Fitting a nanobody to a lipoate–protein ligase

A surface that mixes oily side chains, charges and exposed backbone asks several things of a binder at once. Nonpolar groups must be covered without crowding, and polar groups that lose their water need new partners. The site considered here, on the lipoate–protein ligase of an Altiarchaeota archaeon, is such a surface: its strands carry phenylalanine, valine, histidine and lysine, and a neighbouring helix carries glutamate.

The target sequence is: MELHEVDHKVPNGKLIRIKAALMGNSIQQITITGDFFLHPEERIVELERVLVGYEVDERKITSITNRILSGTTMVGISSNELTKAIMKLRSI

The starting nanobody (VHH) is: QVQLVETGGGLVQAGGSLRLSCAASGNPISDYGLGWYRQAPGKQRELVAAILSDGLTGYADSVQGRFTISRDNAKNAVYLQMNSLTPEDTAVYFCNASRSYSDGGRLRDNYWGQGTQVTVSS

Structure prediction before any mutation:
Amino acid sequence: MELHEVDHKVPNGKLIRIKAALMGNSIQQITITGDFFLHPEERIVELERVLVGYEVDERKITSITNRILSGTTMVGISSNELTKAIMKLRSI
Amino acid sequence: QVQLVETGGGLVQAGGSLRLSCAASGNPISDYGLGWYRQAPGKQRELVAAILSDGLTGYADSVQGRFTISRDNAKNAVYLQMNSLTPEDTAVYFCNASRSYSDGGRLRDNYWGQGTQVTVSS
Repeated sequence: MELHEVDHKVPNGKLIRIKAALMGNSIQQITITGDFFLHPEERIVELERVLVGYEVDERKITSITNRILSGTTMVGISSNELTKAIMKLRSI
Repeated sequence: QVQLVETGGGLVQAGGSLRLSCAASGNPISDYGLGWYRQAPGKQRELVAAILSDGLTGYADSVQGRFTISRDNAKNAVYLQMNSLTPEDTAVYFCNASRSYSDGGRLRDNYWGQGTQVTVSS
């Protein structure tokens, strides 16, 4: 199991940090932090939970992120930027 | 620690304006994202507006164009200018300060004020 930390800078200024434990390309644990507001705030925790067991695959990550964050109010972050941040786990 | 105290609530007629203030004490707010939330009777608390540490703002759809959030780090304060108020804006408004830790912990620094009542009559 490999531990990874990636930083993703959103254009115009916010840092998103992803910490993940991977087994191969499969997410075993993931934590998403950053200077953003997201409401309902429980959706980020739900996203972290749902991602466990999935491979870091752009199609799957995009689909999951969009579904879980559908209908949320976000400041400083978007589903697209969060997907880009998670996909950096594959570049390691 | 950060303590937050909201002021500026009250009764206002529809179409009117109010300006809410939130004074912070303890730690400086410069590293915090700041938000205004509201809770109407029988409803869940909802985010109304947020302003991040670098000044980026965002608003709930229901208040976009009518409300403006601002911050003054030197005065350790955050404000909400509310224009064109309607009875649907009636709620207790809460100030929030939050930040995430860069060393990988979950965001745990999350402070709330006690709220200020805003009542909009027709």

Residues are numbered sequentially along each chain, without an antibody numbering scheme. All structures here are computed, and every effect on binding is a judgement drawn from a prediction model's assessment of the interface, with nothing measured.

In the starting model, the binder's framework residue Leu47 rests on target Phe37, His39 and Thr73. From CDR2, Ala50 and Leu52 also meet target Phe37, and Asp54 pairs with target Lys14. From CDR3, Ser100 hydrogen-bonds to the backbone of target Gly34, and Arg106 forms a salt bridge with target Glu48. Each step mutates the template, meaning the best design so far.

Step 1. G58H adds an imidazole side chain in CDR2, where glycine only grazes target Val75. The mutation is predicted to be harmful, and the template is unchanged. The variant cannot be placed reliably on the target, so its contacts are unknown. Glycine may be needed because space is short, or because it allows a backbone shape that other residues resist.

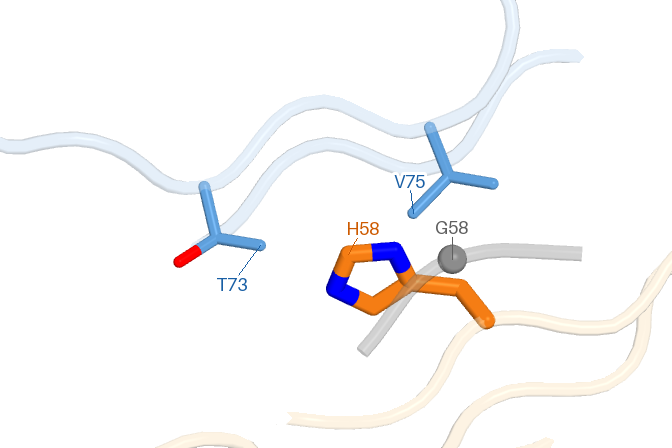
G58H beside target Thr73 and Val75, with the old side chain in gray, the new one in orange and target residues in blue. Here and below, any dashes link polar atoms that lie close in one sampled model; a bond that most other predictions lack is treated as absent in the text.

Step 2. L52W enlarges the CDR2 leucine that lies against target Lys14, Phe36, Phe37 and Val75. This is expected to hurt binding, so leucine stays. No dependable arrangement of the complex emerges. Tryptophan is also hydrophobic, but its broad, rigid ring is probably a poor match for the space that leucine fills.

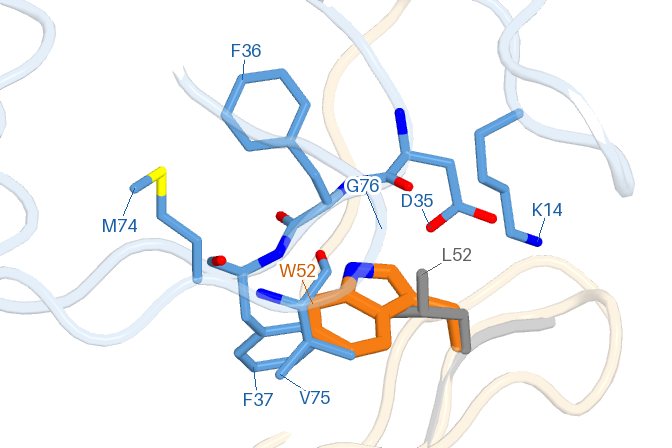
L52W laid onto the earlier design's pose, among target residues including Lys14, Phe36, Phe37 and Val75.

Step 3. L52V shortens the same leucine, which spans the target from Lys14 to Phe37 and Val75. The change is predicted to be harmful and is dropped. The binder's position is again uncertain. Since both a larger and a smaller nonpolar residue fare worse, leucine's length and shape seem to matter along with its oiliness.

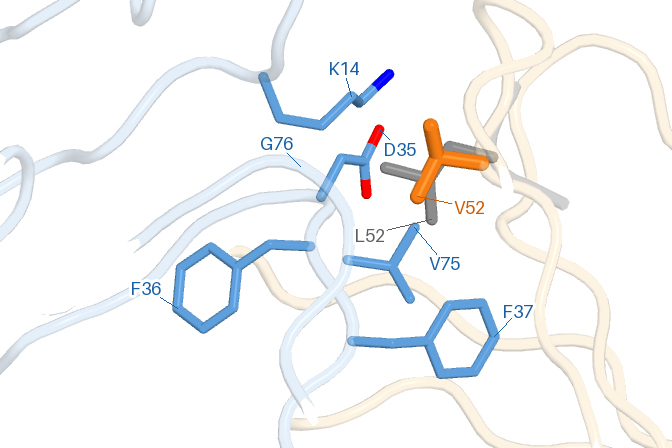
L52V with nearby target residues, including Lys14, Phe36, Phe37 and Val75.

Step 4. Y59S removes an aromatic ring from a CDR2 position that has only glancing contact with target Thr73. The mutation is expected to help, and Ser59 enters the template. Serine touches that threonine just as lightly, so the contacts do not explain the gain.

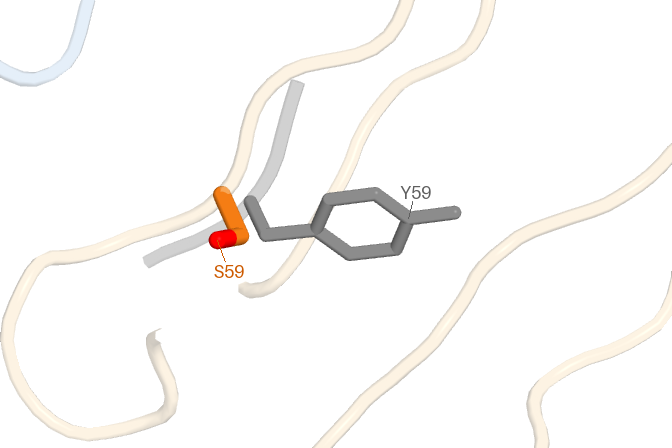
Y59S, with no target residue near enough to be drawn.

Step 5. S98F puts phenylalanine in place of a CDR3 serine that scarcely reaches target Phe37. It is predicted to be very helpful and is carried forward. The new ring lies against target Phe37, and the binder shifts. Binder Tyr37 now meets target His39, and binder Leu56 settles on target Gly13 and Lys14. In exchange, binder Arg45 loses a backbone hydrogen bond with target His39, binder Ser53 loses a hydrogen bond to target Lys14, and binder Ala50 leaves target Val75. Burying one aromatic ring against another is the likely benefit, although the new seating may contribute too.

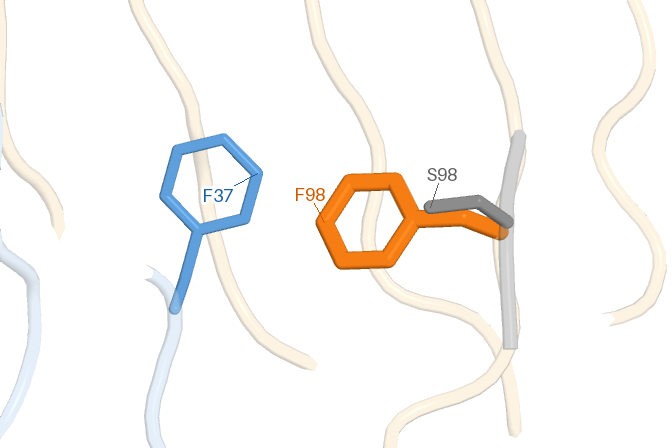
S98F beside target Phe37, with the old binder laid onto the new pose.

Step 6. D54A removes the CDR2 carboxylate that forms a salt bridge with target Lys14. This is expected to hurt badly, and the template keeps Asp54. Alanine hardly reaches the lysine, and two neighbouring contacts also go: binder Leu52 with target Lys14, and binder Leu56 with target Gly13. The charge pair probably both attracts the target and holds this part of CDR2 in place.

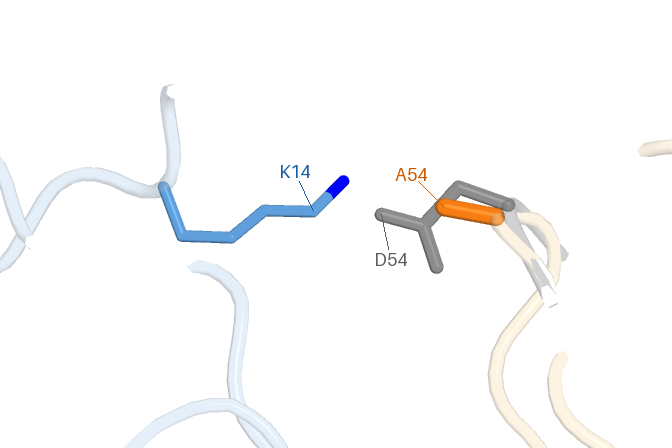
D54A opposite target Lys14.

Step 7. S100L and L107A alter CDR3 together. In the template, Ser100 now only brushes target Asp35, while Leu107 rests on target Phe37 and makes a backbone hydrogen bond to target Glu41. The pair is predicted to be helpful, and both mutations join the template. Leu100 takes up contact with target Phe37, while Ala107 retains only a light touch on its former partners. Binder Gly104 gains a backbone-to-backbone hydrogen bond with target Gly34, binder Arg106 leans on target Glu41, and binder Leu52 loses its packing with target Lys14. Leucine may cover the target's ring better from position 100, but neither mutation can be credited separately.

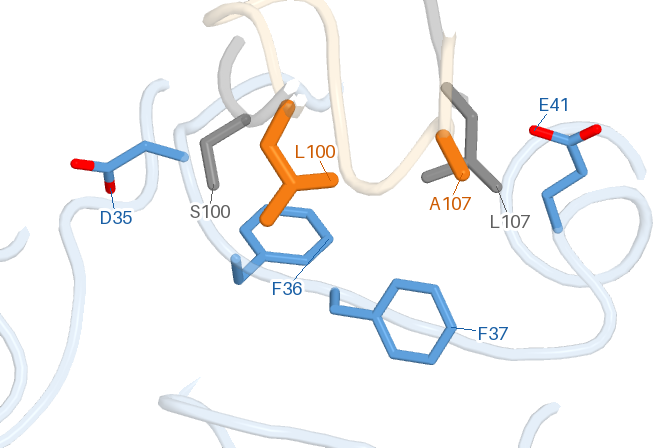
S100L and L107A with target Asp35, Phe36, Phe37 and Glu41.

Step 8. S59D introduces a negative charge where serine lightly touches target Thr73. The mutation is predicted to be harmless, but with no gain Ser59 remains. Aspartate makes the same marginal contact. This position appears to accept either small polar residue more readily than the original tyrosine.

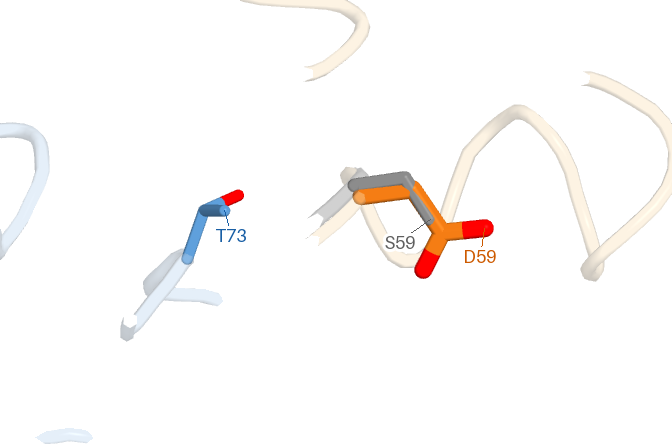
S59D next to target Thr73.

Step 9. A50V adds two methyl groups to the CDR2 alanine that sits against target Phe37. It is expected neither to help nor to hurt, and alanine is retained. Valine keeps that contact, and backbone hydrogen bonds appear from binder Ser102 to target Gly34 and from binder Ala107 to target Glu41. Meanwhile binder Tyr37 comes away from target His39, and binder Leu56 from target Gly13 and Lys14. The gains and losses may roughly cancel.

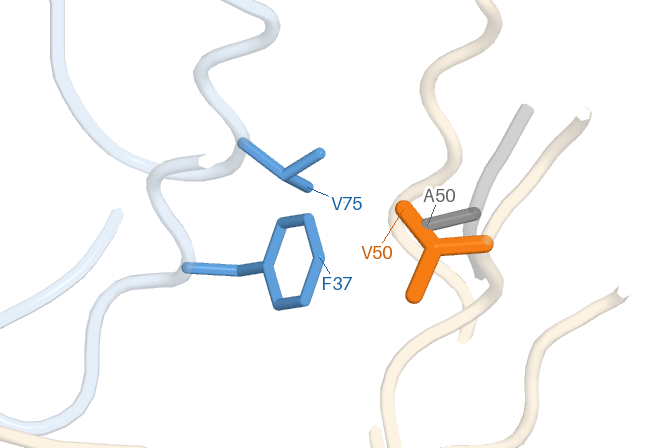
A50V with target Phe37 and Val75.

Step 10. Y101Q replaces a CDR3 tyrosine that skims target Gly34 and Asp35. The exchange is predicted to be harmless, and the template stays as it is. Glutamine just reaches target Gly34, and binder Ala107 gains a backbone hydrogen bond to target Glu41. The tyrosine ring apparently adds little to the interface.

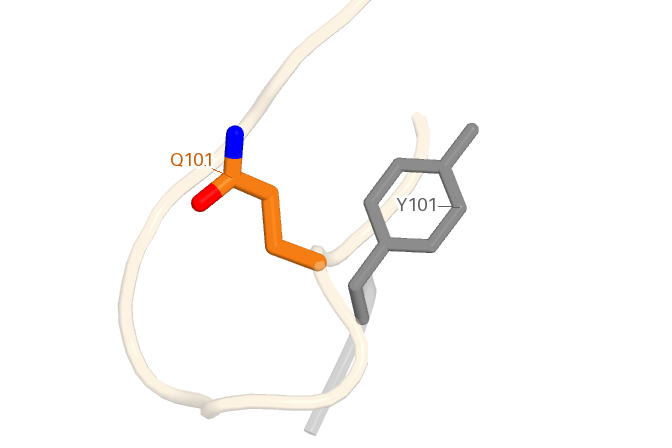
Y101Q, with no target residue within drawing distance.

Step 11. L52S and R106K change two loops at once. Leu52 in CDR2 lies on target Phe37 and Val75, and Arg106 in CDR3 lies on target Glu41. Together the mutations are predicted to be very harmful, and neither is kept. The model finds no trustworthy placement for this binder. Loss of the leucine's nonpolar surface is a plausible cause, given steps 2 and 3, but the lysine's share is unknown because R106K is not tested alone.

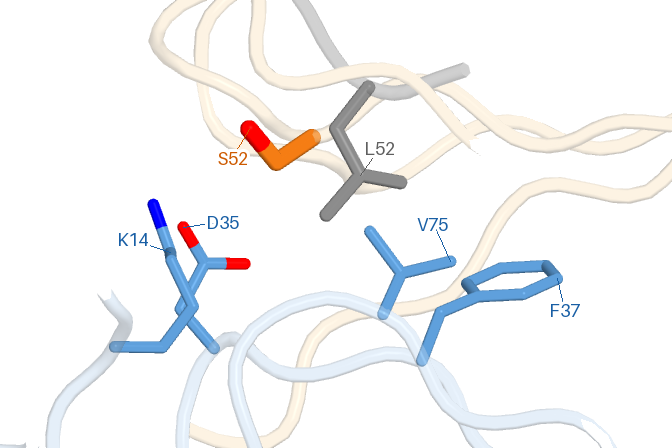
L52S with target Lys14, Asp35, Phe37 and Val75.

Step 12. L56A trims the CDR2 leucine that covers target Gly13 and Lys14. This is expected to hurt, so Leu56 stays. Alanine makes only a faint contact with target Val75, and the backbone bond between binder Gly104 and target Gly34 disappears. A glycine and the hydrocarbon stem of a lysine offer a shallow surface for packing, which alanine is probably too short to reach.

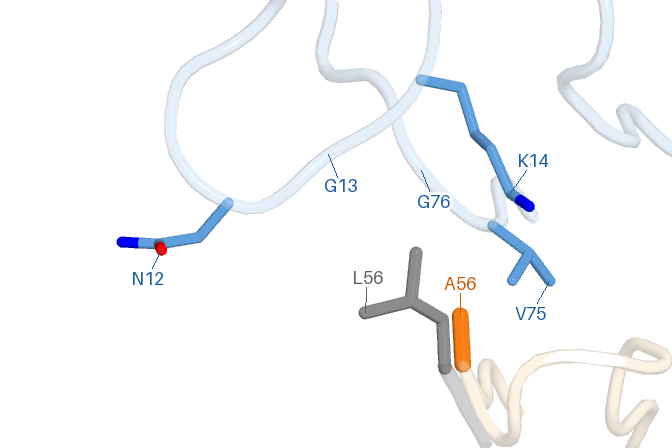
L56A among target Asn12, Gly13, Lys14, Val75 and Gly76.

Step 13. S102H enlarges a CDR3 serine that brushes target Thr33, Gly34 and Asp35. The mutation is predicted to be neutral and is not adopted. Histidine rests against target Asp35, while binder Gly104 loses its backbone bond to target Gly34. One contact may offset the other, which suggests that this hydrogen bond is not indispensable.

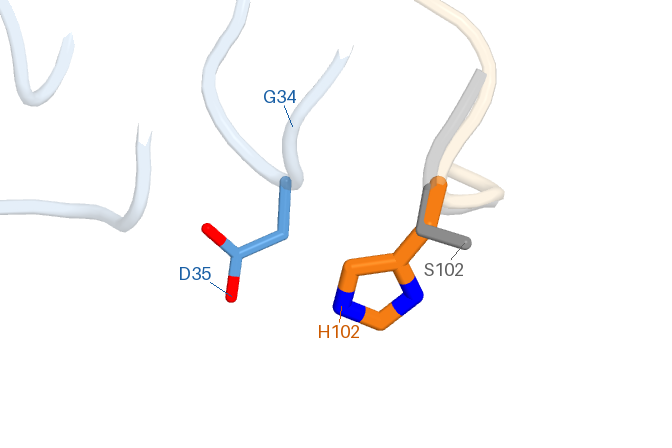
S102H beside target Gly34 and Asp35.

Step 14. G58V places a branched side chain on the CDR2 glycine, which in this template lightly touches target Thr73, Met74 and Val75. It is expected to hurt severely, and glycine is kept. As with histidine, no reliable complex is predicted. The two side chains differ in chemistry, so crowding or backbone strain is a likelier explanation than polarity.

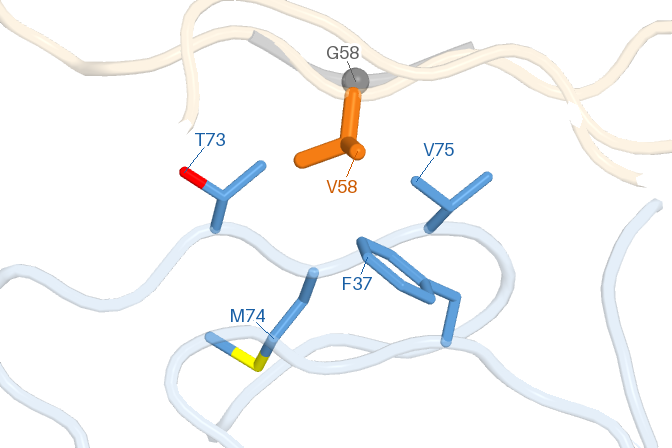
G58V laid onto the earlier design's pose, with target Phe37, Thr73, Met74 and Val75.

Step 15. L56Y substitutes tyrosine for the leucine lying on target Gly13 and Lys14. The mutation is predicted to be harmful and is set aside. Tyrosine keeps both contacts, reaches target Asn12 and hydrogen-bonds to the backbone of target Gly13. Binder Ala107 also gains packing with target Phe37 and a backbone bond to target Glu41. However, binder Leu52 comes off target Phe37, and binder Gly104 loses its bond to target Gly34. The larger ring may win its local contacts at the cost of a poorer fit elsewhere.

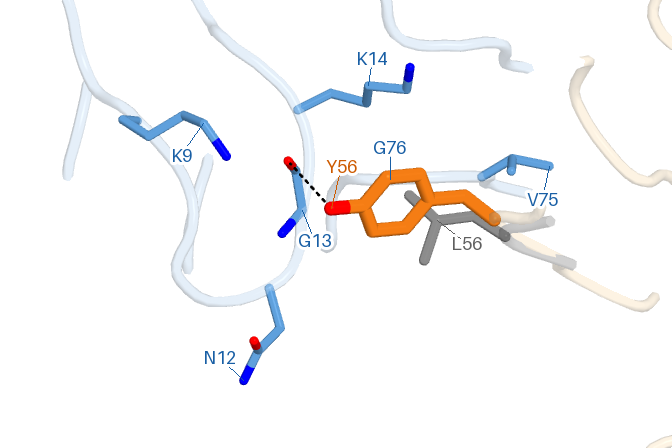
L56Y with target residues including Asn12, Gly13, Lys14 and Val75.

Step 16. S102P constrains the CDR3 backbone where serine grazes target Thr33, Gly34 and Asp35. It is predicted to be harmless, and the template keeps serine. Proline makes the same light contacts, which suggests that the loop needs neither the hydroxyl nor the backbone NH at this position.

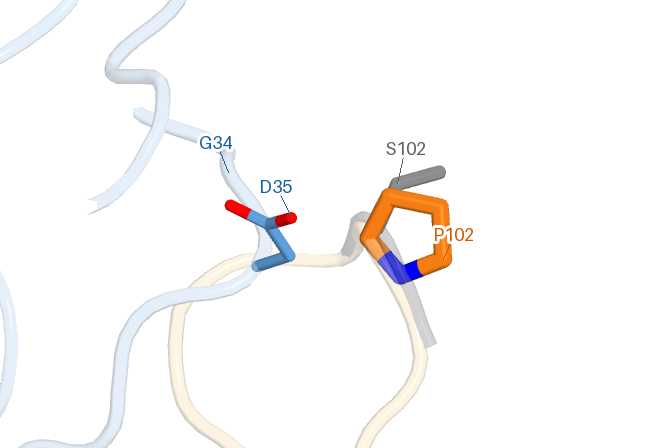
S102P near target Gly34 and Asp35.

Step 17. R108K exchanges one positive side chain for another at a CDR3 position with no persistent target contact. Binding is expected to be essentially unchanged, and Arg108 remains. Lysine likewise finds no lasting partner, as seems reasonable for a conservative change outside the contact surface.

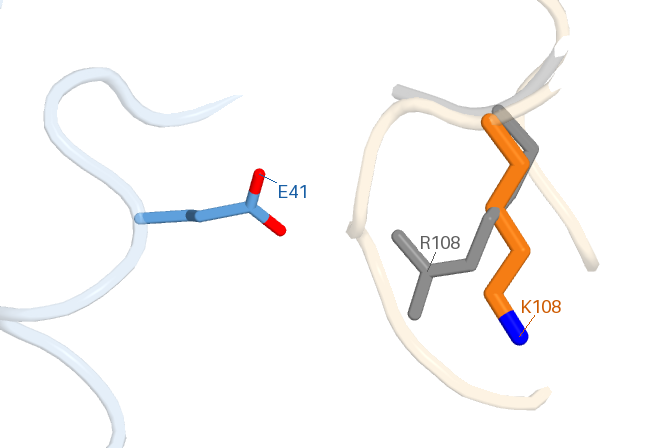
R108K with target Glu41.

Step 18. F98V replaces the CDR3 ring that lies against target Phe37 with a smaller nonpolar group. This is predicted to be strongly harmful, and Phe98 is retained. Valine still contacts the target's ring, but the binder shifts. Its Arg45 regains the backbone bond with target His39, while its Leu56 leaves target Gly13 and Lys14 and its Leu100 leaves target Phe37. This partly reverses step 5 and suggests that phenylalanine supports a seating of the whole binder that neither serine nor valine maintains.

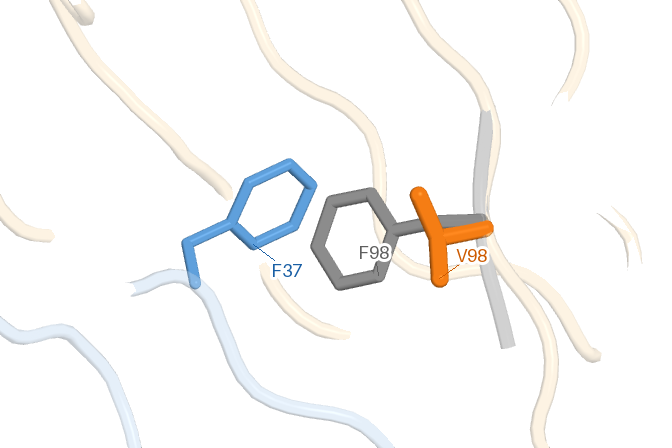
F98V beside target Phe37, with the old binder laid onto the new pose.

The best design is the template reached in step 7, carrying Y59S, S98F, S100L and L107A. Its interface is modelled with confidence and is predicted to be far better than that of the starting nanobody.

Its sequence is: QVQLVETGGGLVQAGGSLRLSCAASGNPISDYGLGWYRQAPGKQRELVAAILSDGLTGSADSVQGRFTISRDNAKNAVYLQMNSLTPEDTAVYFCNAFRLYSDGGRARDNYWGQGTQVTVSS

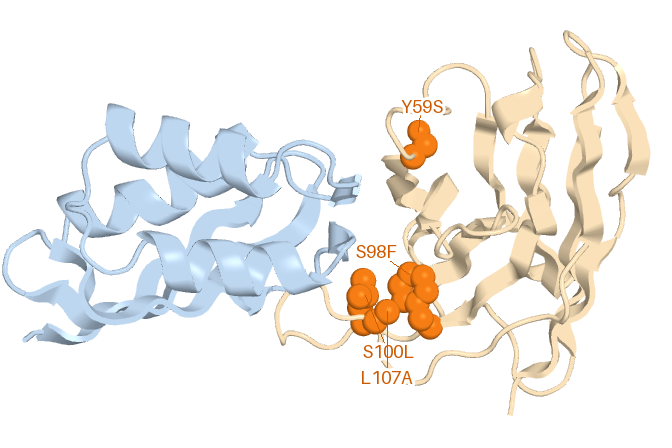
The whole final complex, with the target in pale blue, the binder in pale orange and the side chains that differ from the start as orange spheres.

The predictions favor a binder that surrounds target Phe37 with nonpolar side chains. Here these are Leu47, Ala50, Leu52, Phe98 and Leu100, with the clearest evidence for an aromatic ring at 98 and leucine at 52. Beside this cluster, target Lys14 is best served by a negative charge at binder position 54 and a medium-sized hydrophobic residue at 56. Binder Tyr37, Gly104 and Arg106 complete the modelled interface at target His39, Gly34 and Glu41 respectively, although none is mutated on its own.

The predictions also favor glycine at binder position 58 and a small polar residue at 59, and they tolerate the substitutions tried at 50, 101, 102 and 108. They argue against adding a side chain at 58, removing the charge at 54, shrinking the ring at 98, or making the leucines at 52 and 56 either larger or smaller. On this surface, an extra contact is not expected to help if it unsettles the packing around target Phe37 and Lys14.